Biochemist: The target is holo-[acyl-carrier-protein] synthase from Bacilli.

Target sequence: MTVRIGTDIIEISRIQAANANNERFKDRILSAQELEHFKTLAPVSQLNFLAGRFSAKEAYAKAMGTGIGRLKFSDITILPNDQGRPIILDGPIVKGAQVSISHCKEYATAVVLFELSEEVIEKQWHQFLAQKGME

Starting minibinder: GAEEVKKLRAEAKALFAEAKKYPGFKKEYPNLSKVDPPDIVYDAEDLKDYIAKFKEAIKKLKAQ

Predicted complex (target, then binder):
Amino acid sequence: MTVRIGTDIIEISRIQAANANNERFKDRILSAQELEHFKTLAPVSQLNFLAGRFSAKEAYAKAMGTGIGRLKFSDITILPNDQGRPIILDGPIVKGAQVSISHCKEYATAVVLFELSEEVIEKQWHQFLAQKGME
Amino acid sequence: GAEEVKKLRAEAKALFAEAKKYPGFKKEYPNLSKVDPPDIVYDAEDLKDYIAKFKEAIKKLKAQ
């Protein structure tokens, strides 16, 4: 059993600008289910959601240790539960993964934690790639 | 693939750094000037779009 941790912090204004520069930006970051949720939010909440999910998925990728490439941020789904807490619902690692997301006026930040053996992490990653046809 | 993205990020980063040298960059391109493409842009087609935008911005800023 091991613990992997990833963290990220991002200026919300950078996310706002990226989203303004490219209509596809939110589709690169959000899964289909997250996009449905995003569409229900007021504009300021949409920006916070997008920045928070960007930061959470950066943190997730750091905890995985896989880097950029075969893991797309849109492959990860993080949505609030009944109490408003963000829960990882889809991605290479779901069970044994936790996330916390916070923001202030200028920044969004997130922490992702995996409490799994290295063998389980590698197995779930390879199973994920096989499901996606990306071996 | 990953190698193409790596090359495009390097090119985008270099063009961003060049564009930043022009005093009008932030004023005339407020959204473009806030994005550092290697850090938050992962898709090759998106990077190509940013490269084109940086090149056009530099061309116009040089003419001033």

Structural biologist: All the structures and binding outcomes we discuss are computed, not measured.

Biochemist: What does D36A/D39A/I40F/E45L do to the starting design?

Structural biologist: Binder D36 makes a backbone hydrogen bond to target R14, and D39 a salt bridge. I40 rests against target R14 and F54, while E45 grazes target R24. Predicted affinity is much lower, and no reliable complex emerges. Removing acids beside arginines may contribute. The start remains the reference, our best design so far.

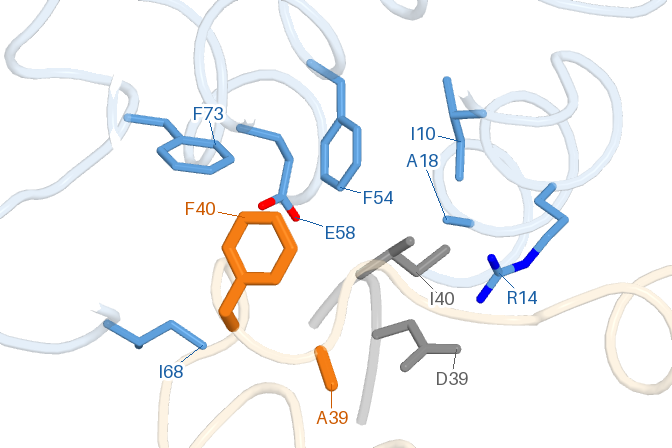
I40F/D39A overlaid on the reference pose, with old side chains gray, new ones orange, and target residues, including R14 and F54, blue. These views use one predicted model apiece and draw its polar contacts as dashes; the text counts only contacts that most of the models share.

Biochemist: And L32G/D43E/K53R?

Structural biologist: Binder D43 pairs with target R28; L32 brushes target N21, whose backbone accepts a hydrogen bond from binder K53. This variant is predicted to weaken binding greatly, and its placement is uncertain. Charges are preserved, so side-chain geometry or a loop loosened by glycine could be responsible.

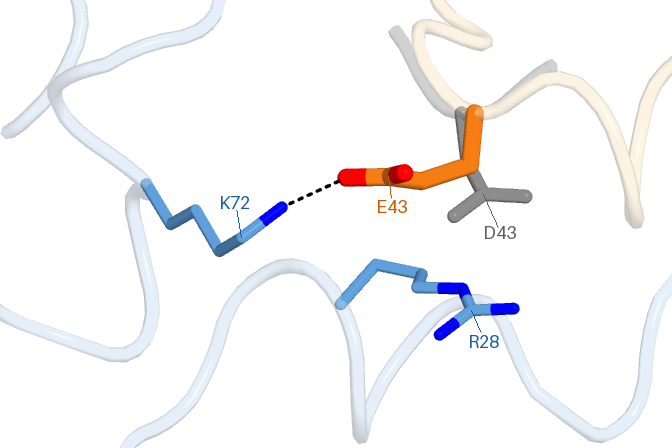
D43E with target R28 and K72.

Biochemist: What about R9V/D39G/I40E/E45W?

Structural biologist: Binder R9 has no steady partner, D39 and I40 meet target R14, and E45 skims target R24. Predicted affinity is far lower, with no dependable pose. I40 also covers target F54, where a charged glutamate may be unwelcome.

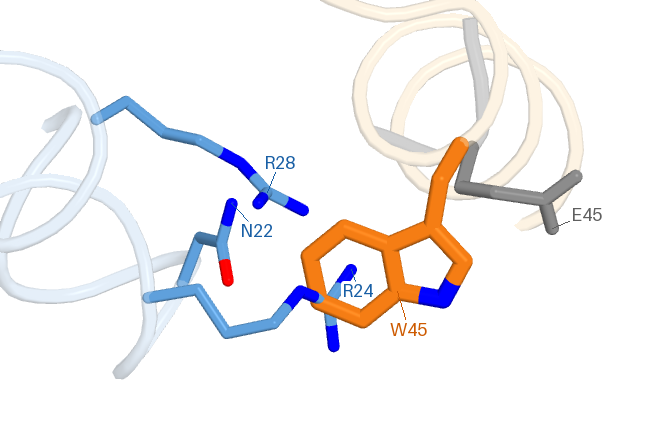
E45W overlaid on the reference pose, with target N22, R24 and R28.

Biochemist: How does R9M/N31Y/D46S fare?

Structural biologist: Unlike R9, binder N31 touches the target, at A17 and N21. Binder D46 hydrogen-bonds to target N22 and forms salt bridges with R24 and R28. The substitutions are predicted to impair binding severely. New contacts are unclear, but serine cannot supply the charge that suits those arginines.

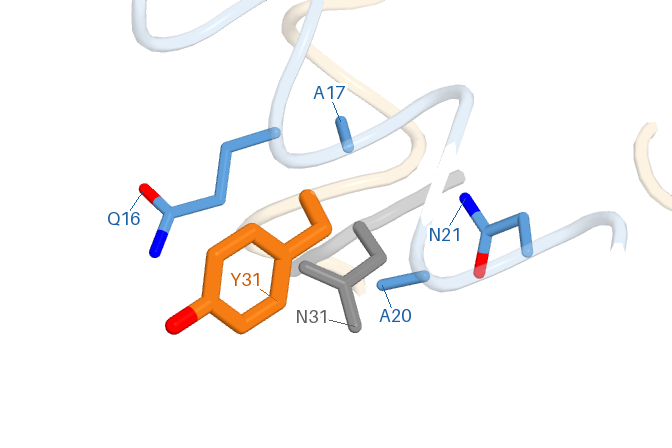
N31Y with target A17, A20 and N21.

Biochemist: What happens with A17E/D39E/I40Y/E56S?

Structural biologist: Binder A17 and E56, on the first and second helices, lack steady target contacts. In the loop, D39 pairs with target R14, and I40 lies against R14 and F54. Predicted affinity is higher, so this becomes the reference. Y40 keeps both partners and adds target I15. E39 loses the salt bridge and only grazes target F54 and E58, while binder Y42 loses its packing against target F54 and F73. The broad ring of Y40 may outweigh those losses, though no substitution is tested alone.

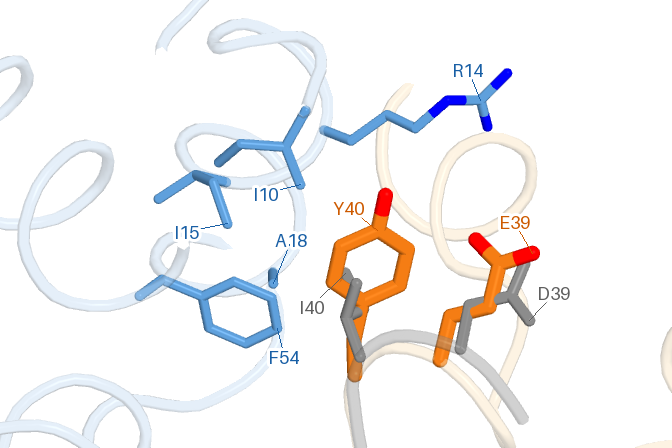
I40Y/D39E with target R14, I15 and F54.

Biochemist: From there, what does K34F/Y50N/K53Q do?

Structural biologist: Binder K34 lies against target A17 and makes a backbone hydrogen bond to R14. Binder Y50 and K53 both hydrogen-bond to target N21, with Y50 also leaning on it. Predicted affinity is much lower, without a trustworthy pose. Asparagine may be too short to replace that tyrosine.

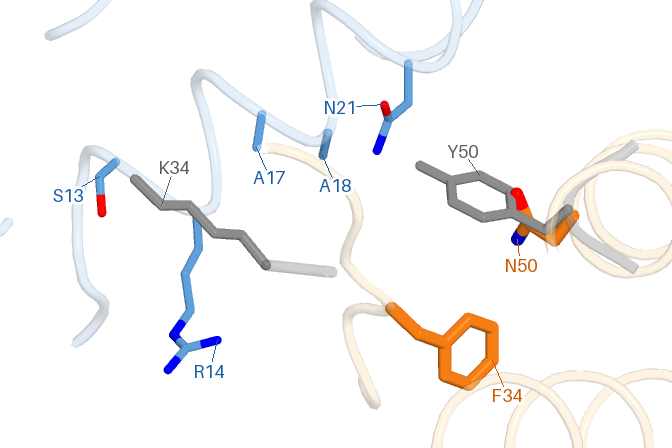
K34F/Y50N overlaid on the reference pose, with target R14, A17 and N21.

Biochemist: And N31F/Y40M/Y50N/I58L?

Structural biologist: Binder N31 and Y50 hold target N21, Y40 covers target R14, I15 and F54, and I58 has no lasting contact. This set is predicted to weaken binding sharply. The complex is unresolved, but losing both tyrosine rings plausibly disturbs separate patches at once.

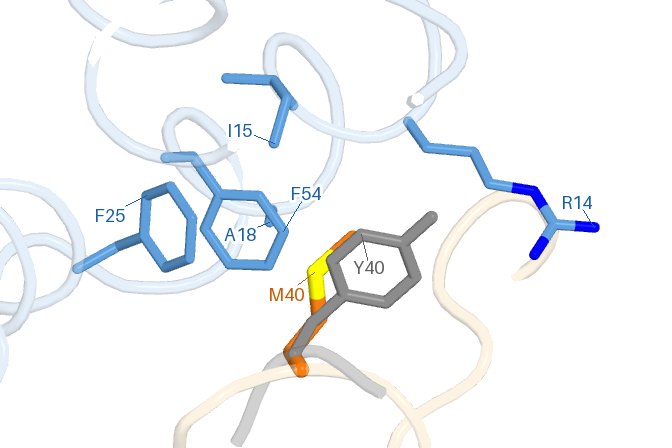
Y40M with target R14, I15 and F54.

Biochemist: What of G24N/N31L/K34F/Y50N?

Structural biologist: Binder G24 has no regular partner; N31 and K34 sit against target A17, and Y50 against target N21. Predicted affinity is again far lower, with no settled placement. Y50N recurs in these variants, making it a suspect, but it always has company.

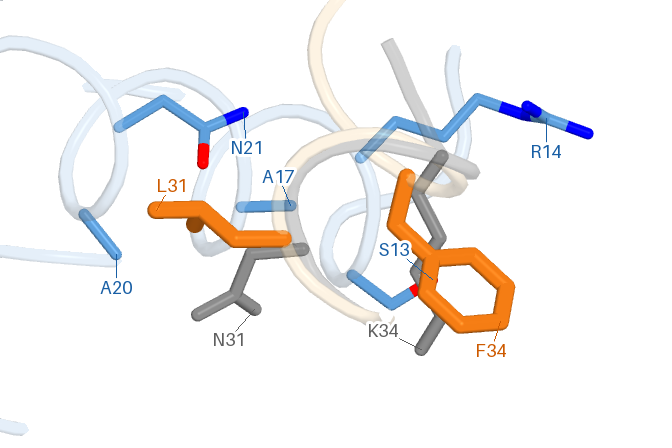
K34F/N31L overlaid on the reference pose, with target R14, A17 and N21.

Biochemist: How about K27E/P38S/K48R?

Structural biologist: Binder K27 and P38 are in the loop and K48 is on the second helix; none steadily touches the target. Together the substitutions are predicted to strengthen binding greatly, and all carry into the new reference. The new residues make no steady contacts either, but binder Y42 regains target F54 and F73. Direct contacts at the substituted sites don't explain the gain. Replacing proline might let the loop settle, or extra negative charge might suit this arginine-rich surface.

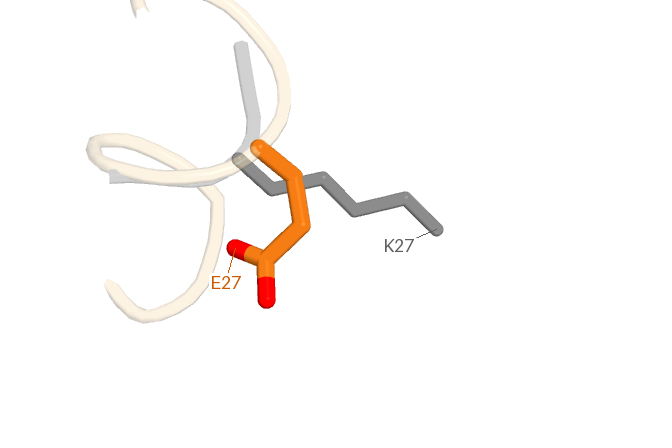
K27E, with no target residue close enough to draw.

Biochemist: What follows from E17A/E27K/Y40I/S56E?

Structural biologist: Each restores a starting residue. Of those replaced, only Y40 consistently touches the target, at R14, I15 and F54. The reversal is predicted to impair binding heavily, leaving no credible pose. Losing the ring is a plausible cause, although the binder also becomes more positive.

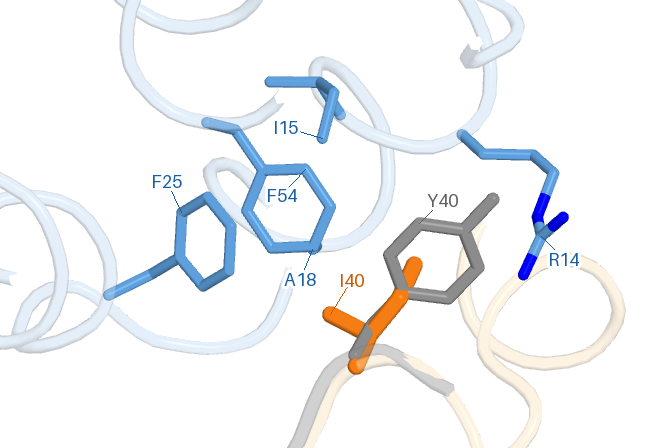
Y40I with target R14, I15 and F54.

Biochemist: And E28K/E39D/Y40I/Y50N?

Structural biologist: Binder E28 has no steady contact, E39 brushes target F54 and E58, Y40 covers the patch around target I15, and Y50 holds target N21. Predicted affinity is much lower. With the arrangement uncertain, I can only infer that smaller side chains leave both tyrosine sites underfilled.

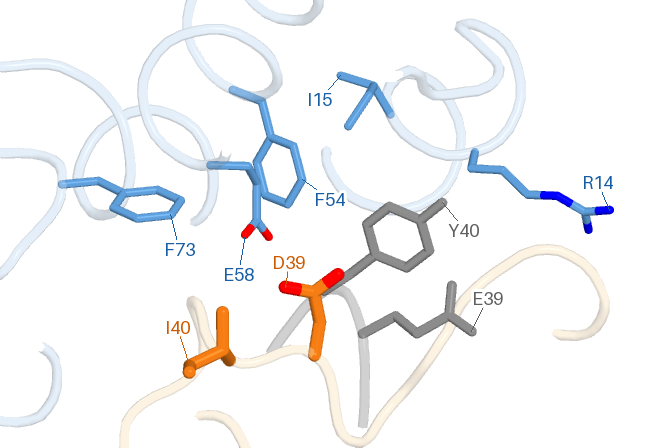
Y40I/E39D overlaid on the reference pose, with target R14, F54 and E58.

Biochemist: What does V35T/E45H/D46I change?

Structural biologist: Binder V35 nestles against target A17 and A18. In this reference, both E45 and D46 form salt bridges with target R24 and R28. The variant is predicted to weaken binding severely and has no reliable pose, probably in part because those arginines lose both acidic partners.

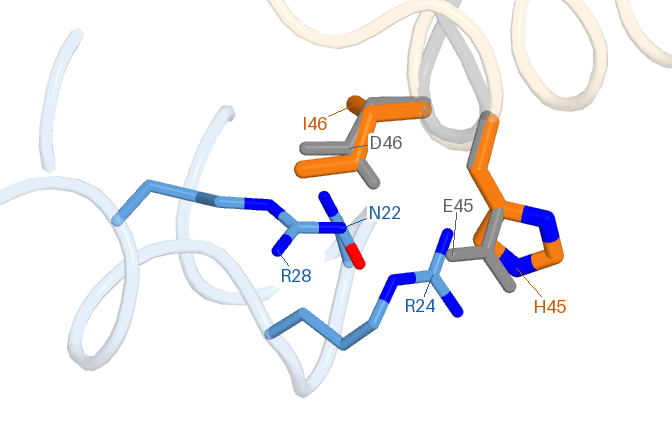
D46I/E45H overlaid on the reference pose, with target N22, R24 and R28.

Biochemist: What if the acids change length, as in E39D/E45D/D46E?

Structural biologist: Binder E39 grazes target F54 and E58. E45 and D46 bridge target R24 and R28, and D46 also hydrogen-bonds to target N22. Predicted affinity is far lower. D39 has no steady contact, D45 merely brushes target R24, and E46 keeps only target R28. Binder D43 also loses its salt bridge to that arginine, and Y42 comes off target F54 and F73. Since charge is unchanged, the reach of these acids appears to matter.

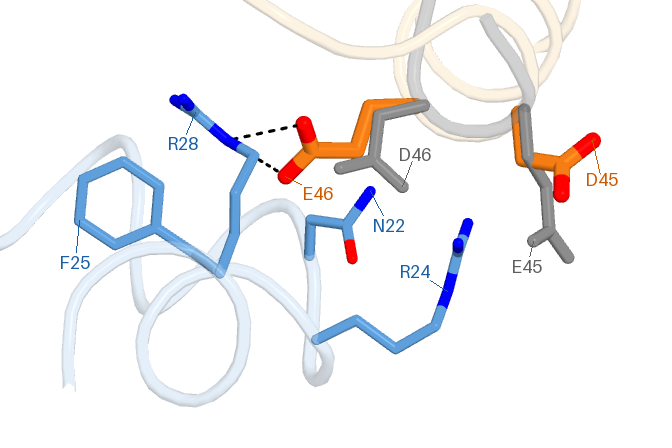
D46E/E45D with target N22, R24, F25 and R28.

Biochemist: How does L32S/K34D/E45Q/D46W compare?

Structural biologist: Binder L32 skims target N21, K34 meets target R14 and A17, and the acids pair with target R24 and R28. These substitutions are predicted to impair binding greatly. No clear complex forms in the model; lost salt bridges and tryptophan's bulk could both contribute.

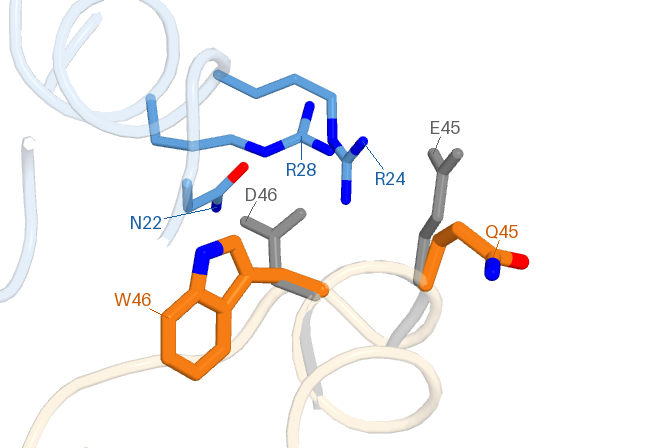
D46W/E45Q overlaid on the reference pose, with target N22, R24 and R28.

Biochemist: And N31H/Y40F/D43A/K53A?

Structural biologist: Binder N31 and K53 hydrogen-bond to target N21, Y40 covers target R14, I15 and F54, and D43 pairs with target R28. Predicted affinity is much lower, and the pose is doubtful. The alanines remove polar partners, so this doesn't establish a need for the hydroxyl of Y40.

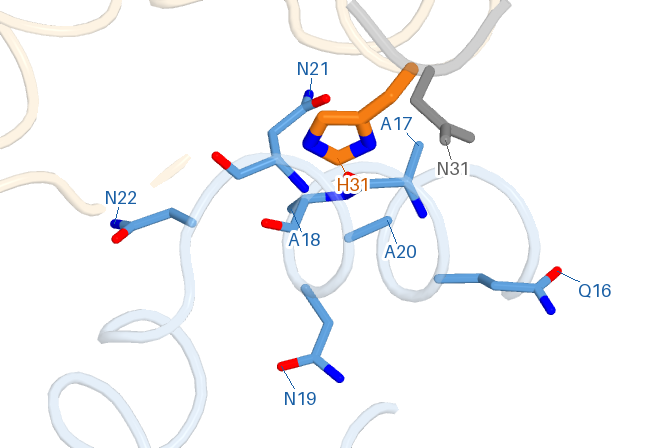
N31H overlaid on the reference pose, with target A17 and N21.

Biochemist: What about E17A/N31D/Y40I/Y50L?

Structural biologist: Binder E17 lacks a steady partner, N31 and Y50 engage target N21, and Y40 lies over target R14, I15 and F54. The combination is predicted to weaken binding sharply, with no convincing placement. Branched aliphatic side chains may substitute poorly for flat rings, and leucine cannot make Y50's hydrogen bond.

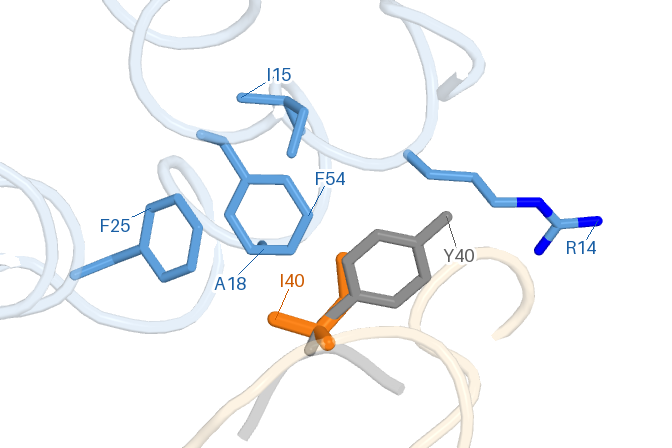
Y40I with target R14, I15, F25 and F54.

Biochemist: What comes of K34Y/V41I/Y50E/K53E?

Structural biologist: Binder K34 touches target R14 and A17, V41 has no persistent contact, and Y50 and K53 hold target N21. Predicted affinity is far lower. The new contacts can't be trusted, but glutamate cannot donate lysine's hydrogen bond to a backbone carbonyl, which may be part of the cost.

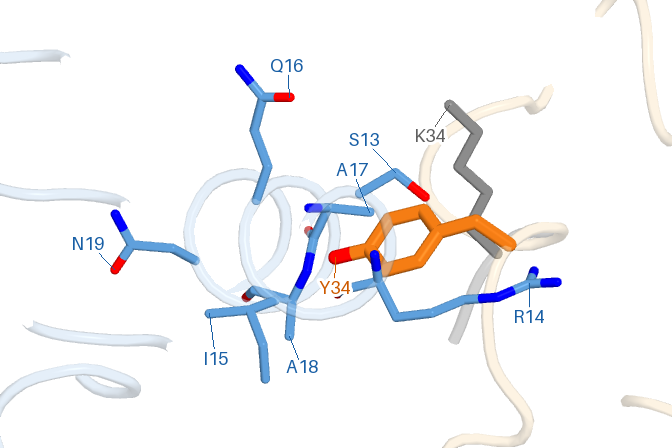
K34Y overlaid on the reference pose, with target S13, R14 and A17.

Biochemist: And Y40L/Y42W/D49Y/K53Q?

Structural biologist: Both binder tyrosines touch target F54, with Y42 also meeting target F73 and hydrogen-bonding to E58. Binder D49 pairs with target R24, and K53 reaches target N21. This variant is predicted to impair binding severely and yields no dependable pose. Reshaped aromatic packing and a missing salt bridge are possible reasons.

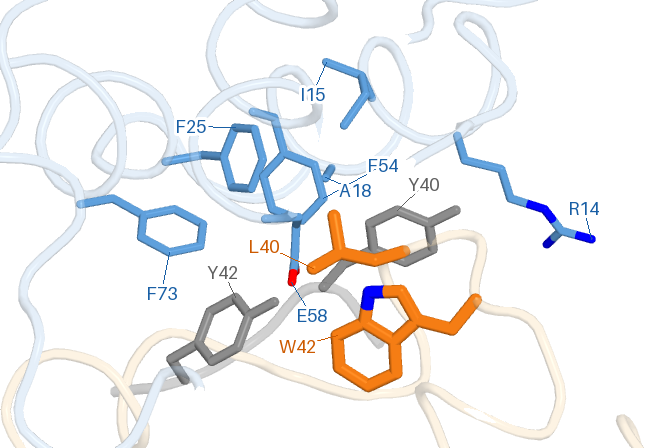
Y40L/Y42W with target R14, F54, E58 and F73.

Biochemist: How does Y42F/D43L/E45R/D46N fare?

Structural biologist: Binder Y42 hydrogen-bonds to target E58, and the acids all pair with target R28, with E45 and D46 also reaching target R24. Predicted affinity is much lower, with the placement unresolved. Phenylalanine lacks the hydroxyl, and replacing the acidic cluster with a net positive one probably repels the arginines.

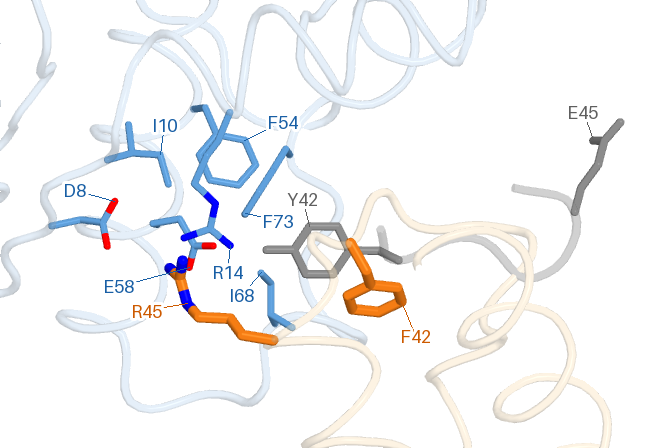
Y42F/E45R with target F54, E58 and F73.

Biochemist: Which design is best overall?

Structural biologist: The one carrying A17E/K27E/P38S/D39E/I40Y/K48R/E56S. Its predicted affinity is far higher than the start's, and its interface is modelled with confidence.

Final sequence: GAEEVKKLRAEAKALFEEAKKYPGFKEEYPNLSKVDPSEYVYDAEDLRDYIAKFKSAIKKLKAQ

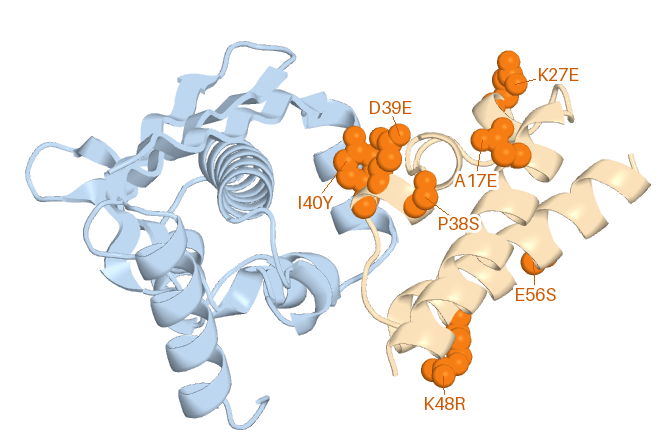
The whole final complex, with the target pale blue, the binder pale orange and side chains that differ from the start as orange spheres.

Biochemist: So what does this target want from a binder?

Structural biologist: The predictions favor tyrosines at binder positions 40 and 42, the first against target R14, I15 and F54, the second against target F54 and F73 with a hydrogen bond to E58. They favor acids of particular lengths, binder D43, E45, D46 and D49, facing target R24 and R28. Binder N31, Y50 and K53 supply hydrogen bonds around target N21, while binder K34 and V35 fit closely against target A17.

They argue against removing or resizing the clustered acids, shrinking the tyrosines, or putting bulky rings at binder positions 31 and 34. Positions without direct contacts deserve attention too, since changing some brings a large predicted gain. Because the substitutions all come in groups, each single-position preference remains an inference.